Student: The target is an Hpt domain-containing protein: MINPAKSKEDLDLSYLKEMSGDSAEFMIEMLDTLVEQIPVYLEDLQKAVDAKDWKAASEFAHKVKPTFYYVGREDIRDYVQLIERNAKEGIDVHNIPKVLAEIKEELKIILQQVGKSKAELQKQL

The starting minibinder is: PPPTLEQAEERVERARRAIRSLERNIRGLRELRDEVRAVAEAGEDPGEVPKHGGLDPEEAEPMLEWAGRMHPILLRMLAEAEEELRRARLRAA

Computed backbone of the complex, before any changes:
Amino acid sequence: MINPAKSKEDLDLSYLKEMSGDSAEFMIEMLDTLVEQIPVYLEDLQKAVDAKDWKAASEFAHKVKPTFYYVGREDIRDYVQLIERNAKEGIDVHNIPKVLAEIKEELKIILQQVGKSKAELQKQL
Amino acid sequence: PPPTLEQAEERVERARRAIRSLERNIRGLRELRDEVRAVAEAGEDPGEVPKHGGLDPEEAEPMLEWAGRMHPILLRMLAEAEEELRRARLRAA
């Protein structure tokens, strides 16, 4: 379930900071890559869901899942895992379009949060 | 304005540190993936592998895949930093 408190806080980028060796320059590059790729994977997931191709839906959900962990939104990562599991097992698939729509709405907020974090990192360069 | 020699040197050192950190992370993810696989091969439930730093062990493989995508990007940034250092040394000579 989406956590409303997480939507209002700055992102917890501690894992990404660890991966980057605490380098603001590399954190910015990593964030840029994530911002570019998350929408692509979600659009591929949307297409699979529209076609009721649950094997493909599960595969795209699997691939995008860690990106939400990297941006500190484990609540969204768990929601993507729900899509992955249900698509794979053929359970409650009628609810998947609604869950995906909620994730895509929250992505708009996440992109704003990333923009704020990048601005703060730019000050360190 | 082009970077000073000191700034170019610092950028290269930061790039090298970041790459070492990412490579350490990749190694840790690979070990976790291998542990999950070993548990499954033994006929046990991979979901019972303990979490590492909050990370679900079964996510190691897709996280490893994503980290692998970041590695060549950081290597490219290192190469760019090294070329800028070469140019800065020529300017200072």

All structures and binding changes here are computational predictions, not experimental observations.

Will the target be bound less tightly with leucine in place of the binder's Asp56?

Tutor: No, about equally tightly, by prediction. This loop residue trades its salt bridge with target Arg77 for nonpolar contact with the same arginine. The start remains the running best.

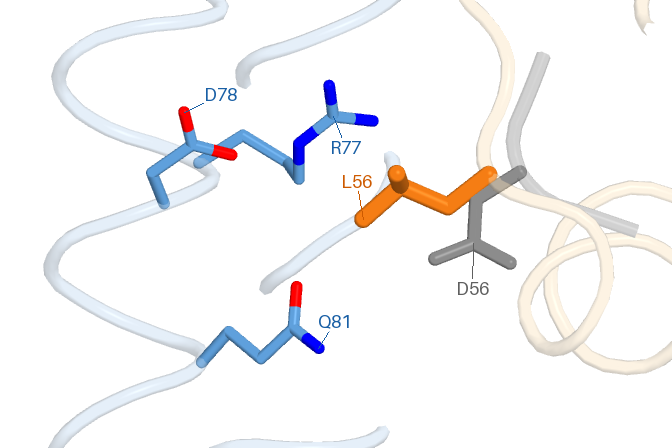
Leucine (orange) replaces Asp56 (gray), with target Arg77, Asp78 and Gln81 in blue. In every panel, a dashed line is a polar contact in that particular model; the text counts only contacts that most of the models share.

Student: Were the binder to carry serine in place of Met63, how would it fare?

Tutor: Far better, the predictions say, and this mutant becomes the running best. In helix 2, methionine lies against target Tyr15, Pro66, Tyr69 and Tyr70. Serine touches only Tyr70, hydrogen bonding to it. A small polar side chain may let the helix settle more comfortably.

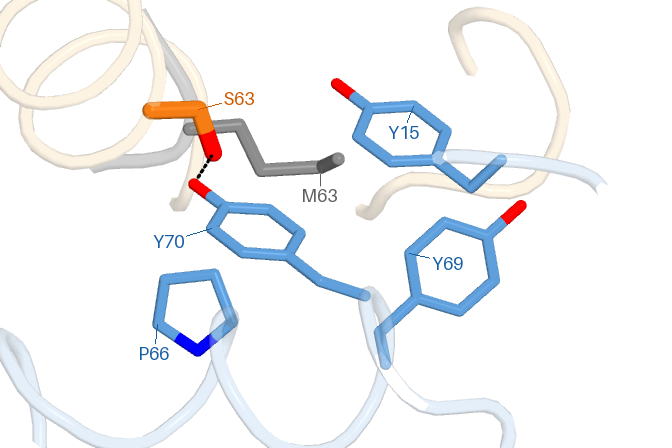
Serine replaces Met63, shown with target Tyr15, Pro66, Tyr69 and Tyr70.

Student: Is binding lower or higher with glutamate in place of Arg24?

Tutor: Predicted binding is far lower, so arginine stays. From helix 1 it forms a salt bridge with target Glu18, whereas glutamate finds no lasting partner. The two negative charges probably repel.

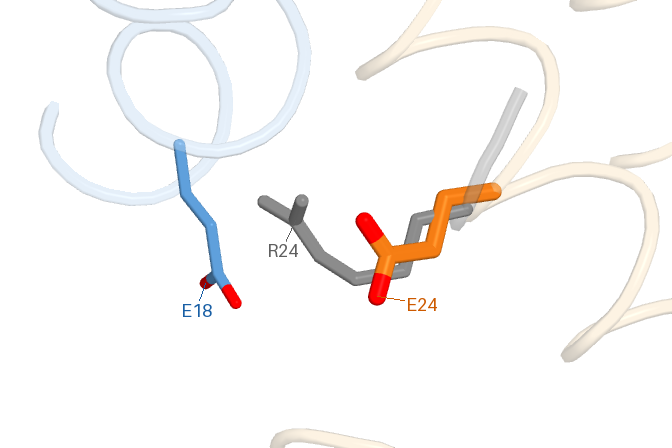
Glutamate replaces Arg24, shown with target Glu18.

Student: Is leucine in place of Met70, with alanine in place of Met77, deleterious to binding?

Tutor: Yes, severely in the prediction, and neither is kept. In helix 2, position 70 loses target Phe26, while position 77 loses target Glu25 and Glu29. The backbone hydrogen bond between binder Leu22 and target Met19 also goes. Thinner packing is a plausible cause, but neither change can be blamed alone.

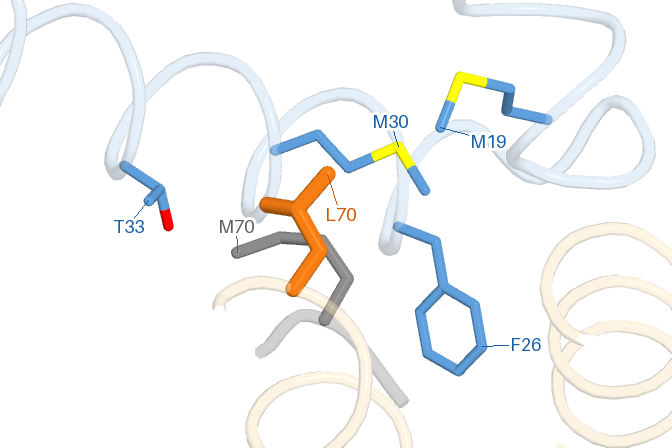
Leucine replaces Met70, shown with target Phe26, Met30 and Thr33.

Student: Will the target be bound less tightly with glutamine in place of Glu59 and phenylalanine in place of Met70?

Tutor: No, modelled binding is about equally tight, so the running best stands. Glutamine gives up helix 2's salt bridges from position 59 to target Lys65 and Arg77, while phenylalanine additionally reaches target Met19, Leu34 and Tyr70. Loss and gain may cancel.

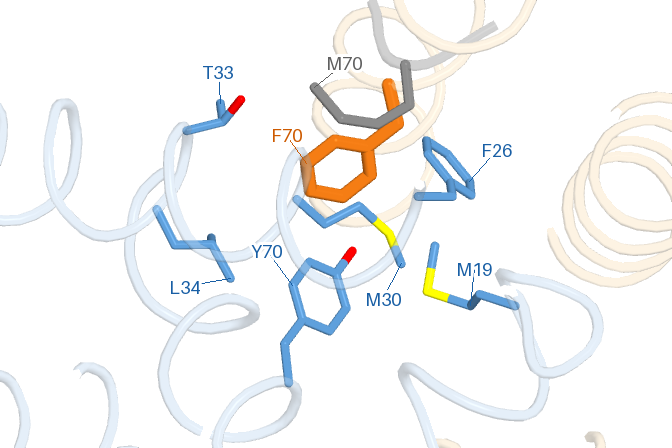
Phenylalanine replaces Met70, shown with target Met19, Phe26, Met30, Leu34 and Tyr70.

Student: Were the running best, now with Ser63, to carry leucine in place of Asp56, how would it fare?

Tutor: It is predicted to fare better, and leucine is carried forward. It rests against target Arg77 without the salt bridge, as before. This time binder Gly54 takes over from Gly53 in hydrogen bonding to target Tyr69, and binder Ala18 and Ile19 meet target Phe26. A change's value evidently depends on its background.

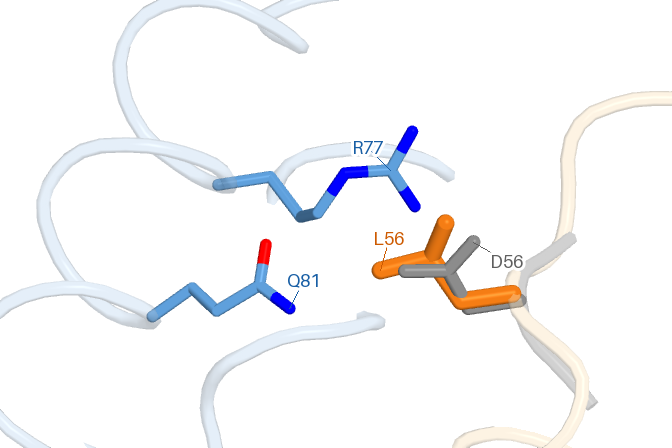
Leucine replaces Asp56, shown with target Arg77 and Gln81.

Student: Is binding lower or higher with aspartate in place of Glu59?

Tutor: Neither; it is computed to be essentially the same, and glutamate stays. The shorter acid pairs with target Lys65 instead of Arg77, apparently an even trade.

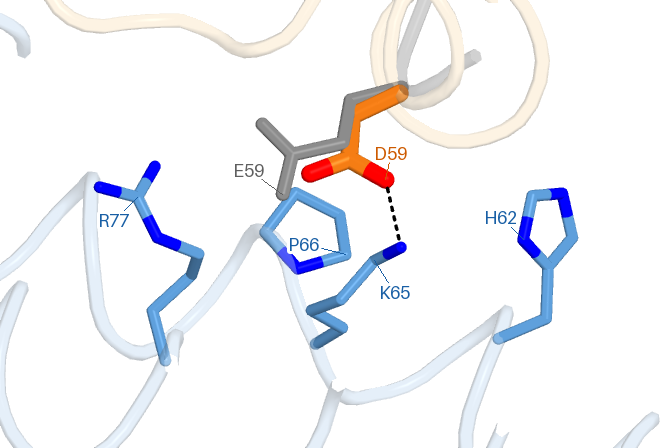
Aspartate replaces Glu59, shown with target Lys65, Pro66 and Arg77.

Student: Is leucine in place of Arg14, with phenylalanine in place of Leu74, deleterious?

Tutor: No, it is predicted to be advantageous, and both join the running best. In helix 2, Leu74 touches only target Phe26, while the larger ring also reaches Ser20 and Met30. In helix 1, Arg14 has no stable contact and leucine merely grazes target Ser23. The ring may fill spare room, though the pairing leaves the credit uncertain.

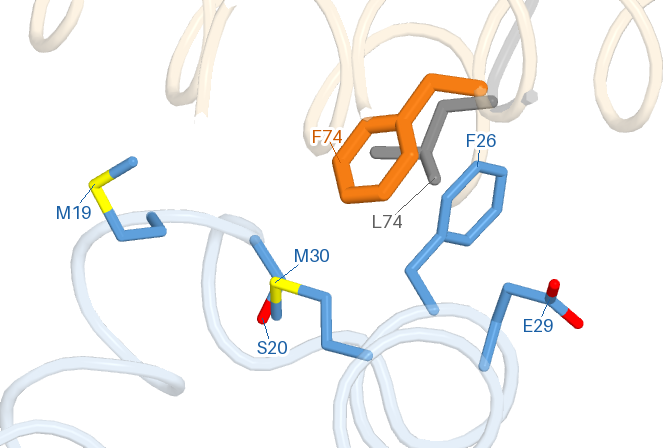
Phenylalanine replaces Leu74, shown with target Ser20, Phe26 and Met30.

Student: Will the target be bound less tightly with tyrosine in place of Gly53 and valine in place of Leu78?

Tutor: No, about equally tightly in the model, so neither is adopted. The loop glycine skims target Tyr69, whereas tyrosine leans on target Tyr15 and Glu18. Valine brushes target Phe26, where leucine has no settled contact. Binder Asn25 loses contacts with target Glu18, perhaps offsetting the gains.

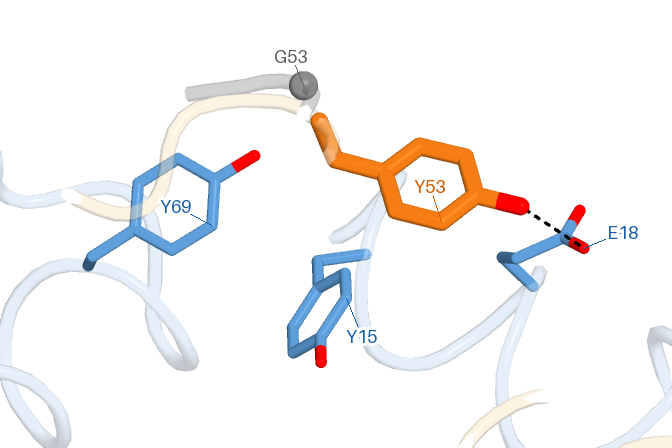
Tyrosine replaces Gly53, shown with target Tyr15, Glu18 and Tyr69.

Student: How would the binder fare with arginine in place of Asn25 and aspartate in place of Glu58?

Tutor: It is expected to be on par with the running best, which stays. In helix 1, arginine replaces hydrogen bonding to target Glu18 with a salt bridge, but binder Arg24 loses its own. In helix 2, aspartate keeps the bridge to target Lys65, drops the hydrogen bond to Gln81 and sits near the like-charged Glu84.

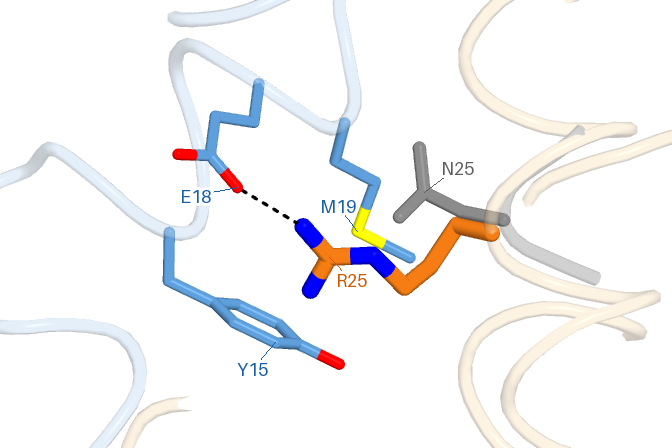
Arginine replaces Asn25, shown with target Tyr15, Glu18 and Met19.

Student: Is binding lower or higher with lysine in place of Asn25 and isoleucine in place of Met77?

Tutor: Essentially the same by prediction, so neither is kept. Lysine also takes target Glu18 from binder Arg24, seemingly just relocating a salt bridge. Isoleucine covers target Glu25, Phe26 and Glu29 as methionine does.

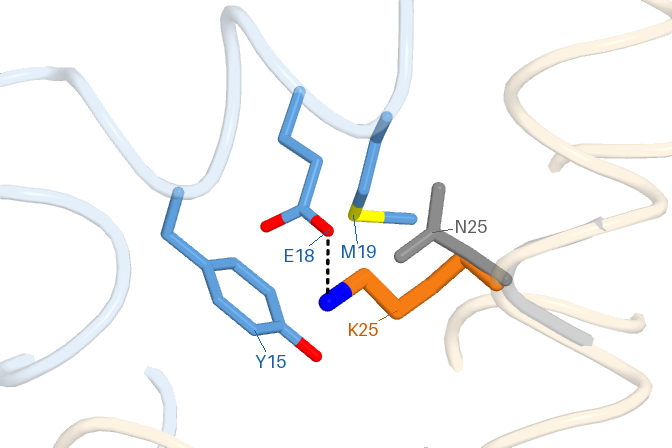
Lysine replaces Asn25, shown with target Tyr15, Glu18 and Met19.

Student: Is methionine in place of Leu55, with arginine in place of Ile73, deleterious?

Tutor: No, this mutant is modelled as neutral and is set aside. Either loop residue nestles against target Tyr15 and Tyr69. In helix 2, arginine turns packing against target Glu29 into a salt bridge, whose benefit may be spent on shedding water.

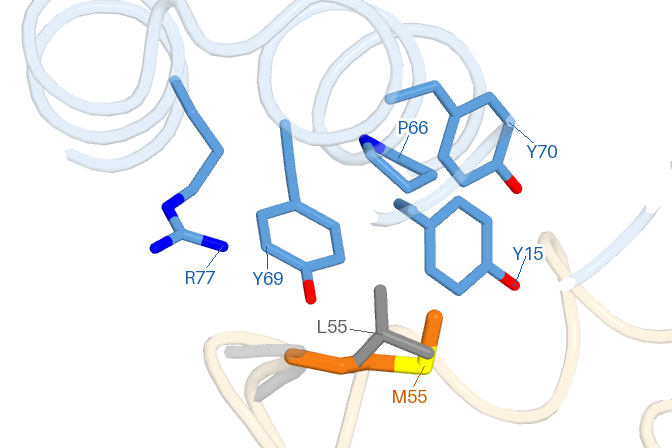
Methionine replaces Leu55, shown with target Tyr15 and Tyr69.

Student: Will the target be bound less tightly with phenylalanine in place of Trp66?

Tutor: No, predicted binding is about as tight, and tryptophan stays. Both rings reach from helix 2 to target Met30, Leu34 and Tyr70. Phenylalanine loses the hydrogen bond to target Gln37 but picks up Met19 and Thr33, which may compensate.

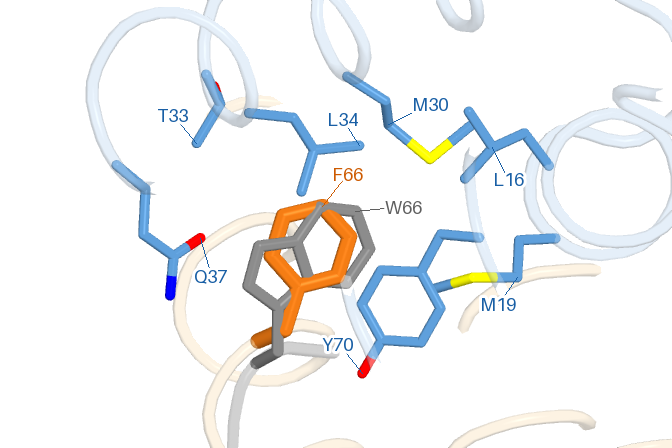
Phenylalanine replaces Trp66, shown with target Met30, Leu34, Gln37 and Tyr70.

Student: Were the binder to carry valine in place of Phe74, how would it fare?

Tutor: Likely on par, according to the model, so phenylalanine remains. Valine keeps target Phe26 but loses Ser20 and Met30, while binder Leu22 and Met70 gain contact with that Phe26. Neighbours may make up the difference, which cautions against crediting the earlier gain to the ring alone.

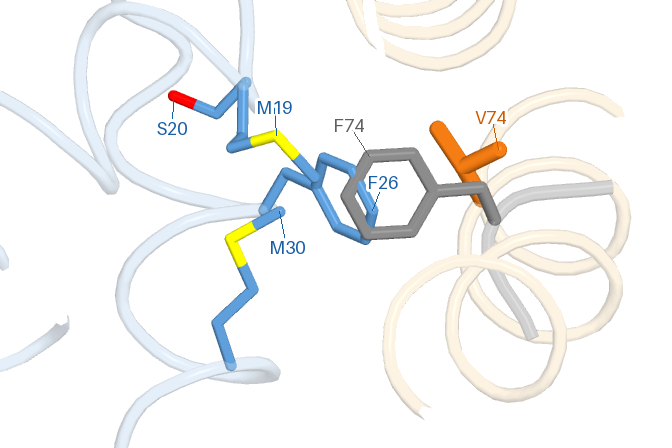
Valine replaces Phe74, shown with target Ser20, Phe26 and Met30.

Student: Is binding lower or higher with methionine in place of Ala15 and leucine in place of Glu59?

Tutor: Far lower, as computed, and both are dropped. Leucine adds contact with target Tyr69 but forfeits the salt bridge to Arg77. In helix 1, methionine extends beyond target Phe26 to Glu25, while binder Arg17 and Ser21 lose contacts with target Gly21. Bulk may displace that helix, or leucine may suit the basic patch poorly; the effects are not separated.

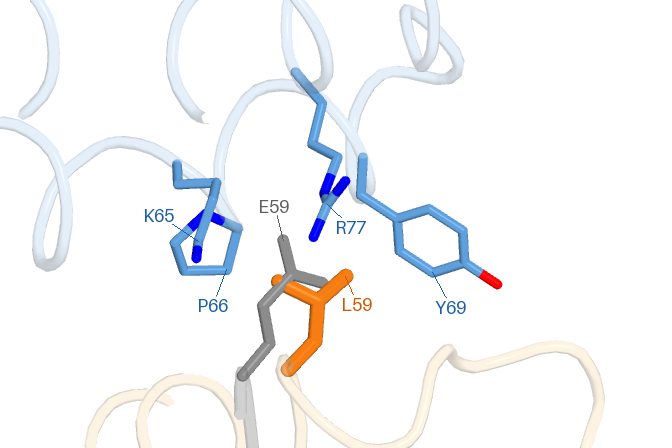
Leucine replaces Glu59, shown with target Lys65, Pro66, Tyr69 and Arg77.

Student: Is aspartate in place of Glu58, with phenylalanine in place of Trp66, deleterious?

Tutor: No, it is predicted to be neutral, leaving the running best unchanged. These positions lose their hydrogen bonds to target Gln81 and Gln37, but keep the salt bridge to Lys65 and the hydrophobic packing. Binder Arg69 now bonds to target Gln37, possibly compensating.

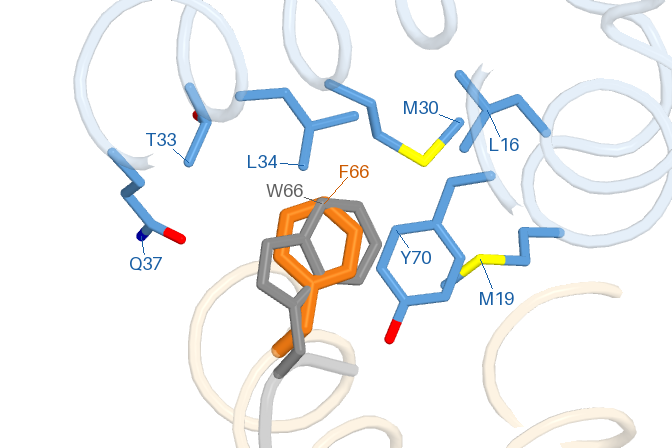
Phenylalanine replaces Trp66, shown with target Met19, Met30, Leu34 and Gln37.

Student: Which design is best overall?

Tutor: The one with Leu14, Leu56, Ser63 and Phe74, predicted to bind far better than the start, with a confidently modelled interface: PPPTLEQAEERVELARRAIRSLERNIRGLRELRDEVRAVAEAGEDPGEVPKHGGLLPEEAEPSLEWAGRMHPIFLRMLAEAEEELRRARLRAA

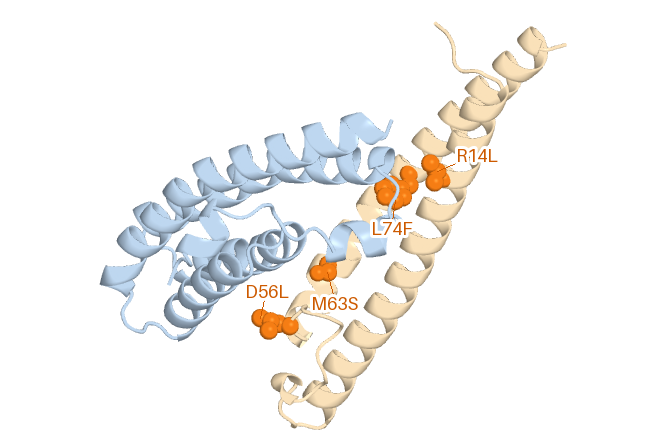
The whole complex shows the target in pale blue, the binder in pale orange and the changed side chains as orange spheres.

Student: What does this target want from a binder?

Tutor: The predictions favor a hydrophobic face at binder positions 66, 70, 74 and 77, covering the target around Phe26, Met30 and Leu34. Tryptophan or phenylalanine serves at 66, and phenylalanine or valine at 74. They favor a small serine at 63 against target Tyr70 and, once that is present, leucine at 56 against target Arg77. Position 55 takes leucine or methionine beside target Tyr15 and Tyr69.

Around this face, they favor arginine at 24 and a polar or basic residue at 25 facing target Glu18. Acids at 58 and 59 suit target Lys65 and Arg77, although glutamine at 59 is tolerated alongside binder Phe70. They warn against an acid at 24, leucine at 70 combined with alanine at 77, and methionine at 15 combined with leucine at 59.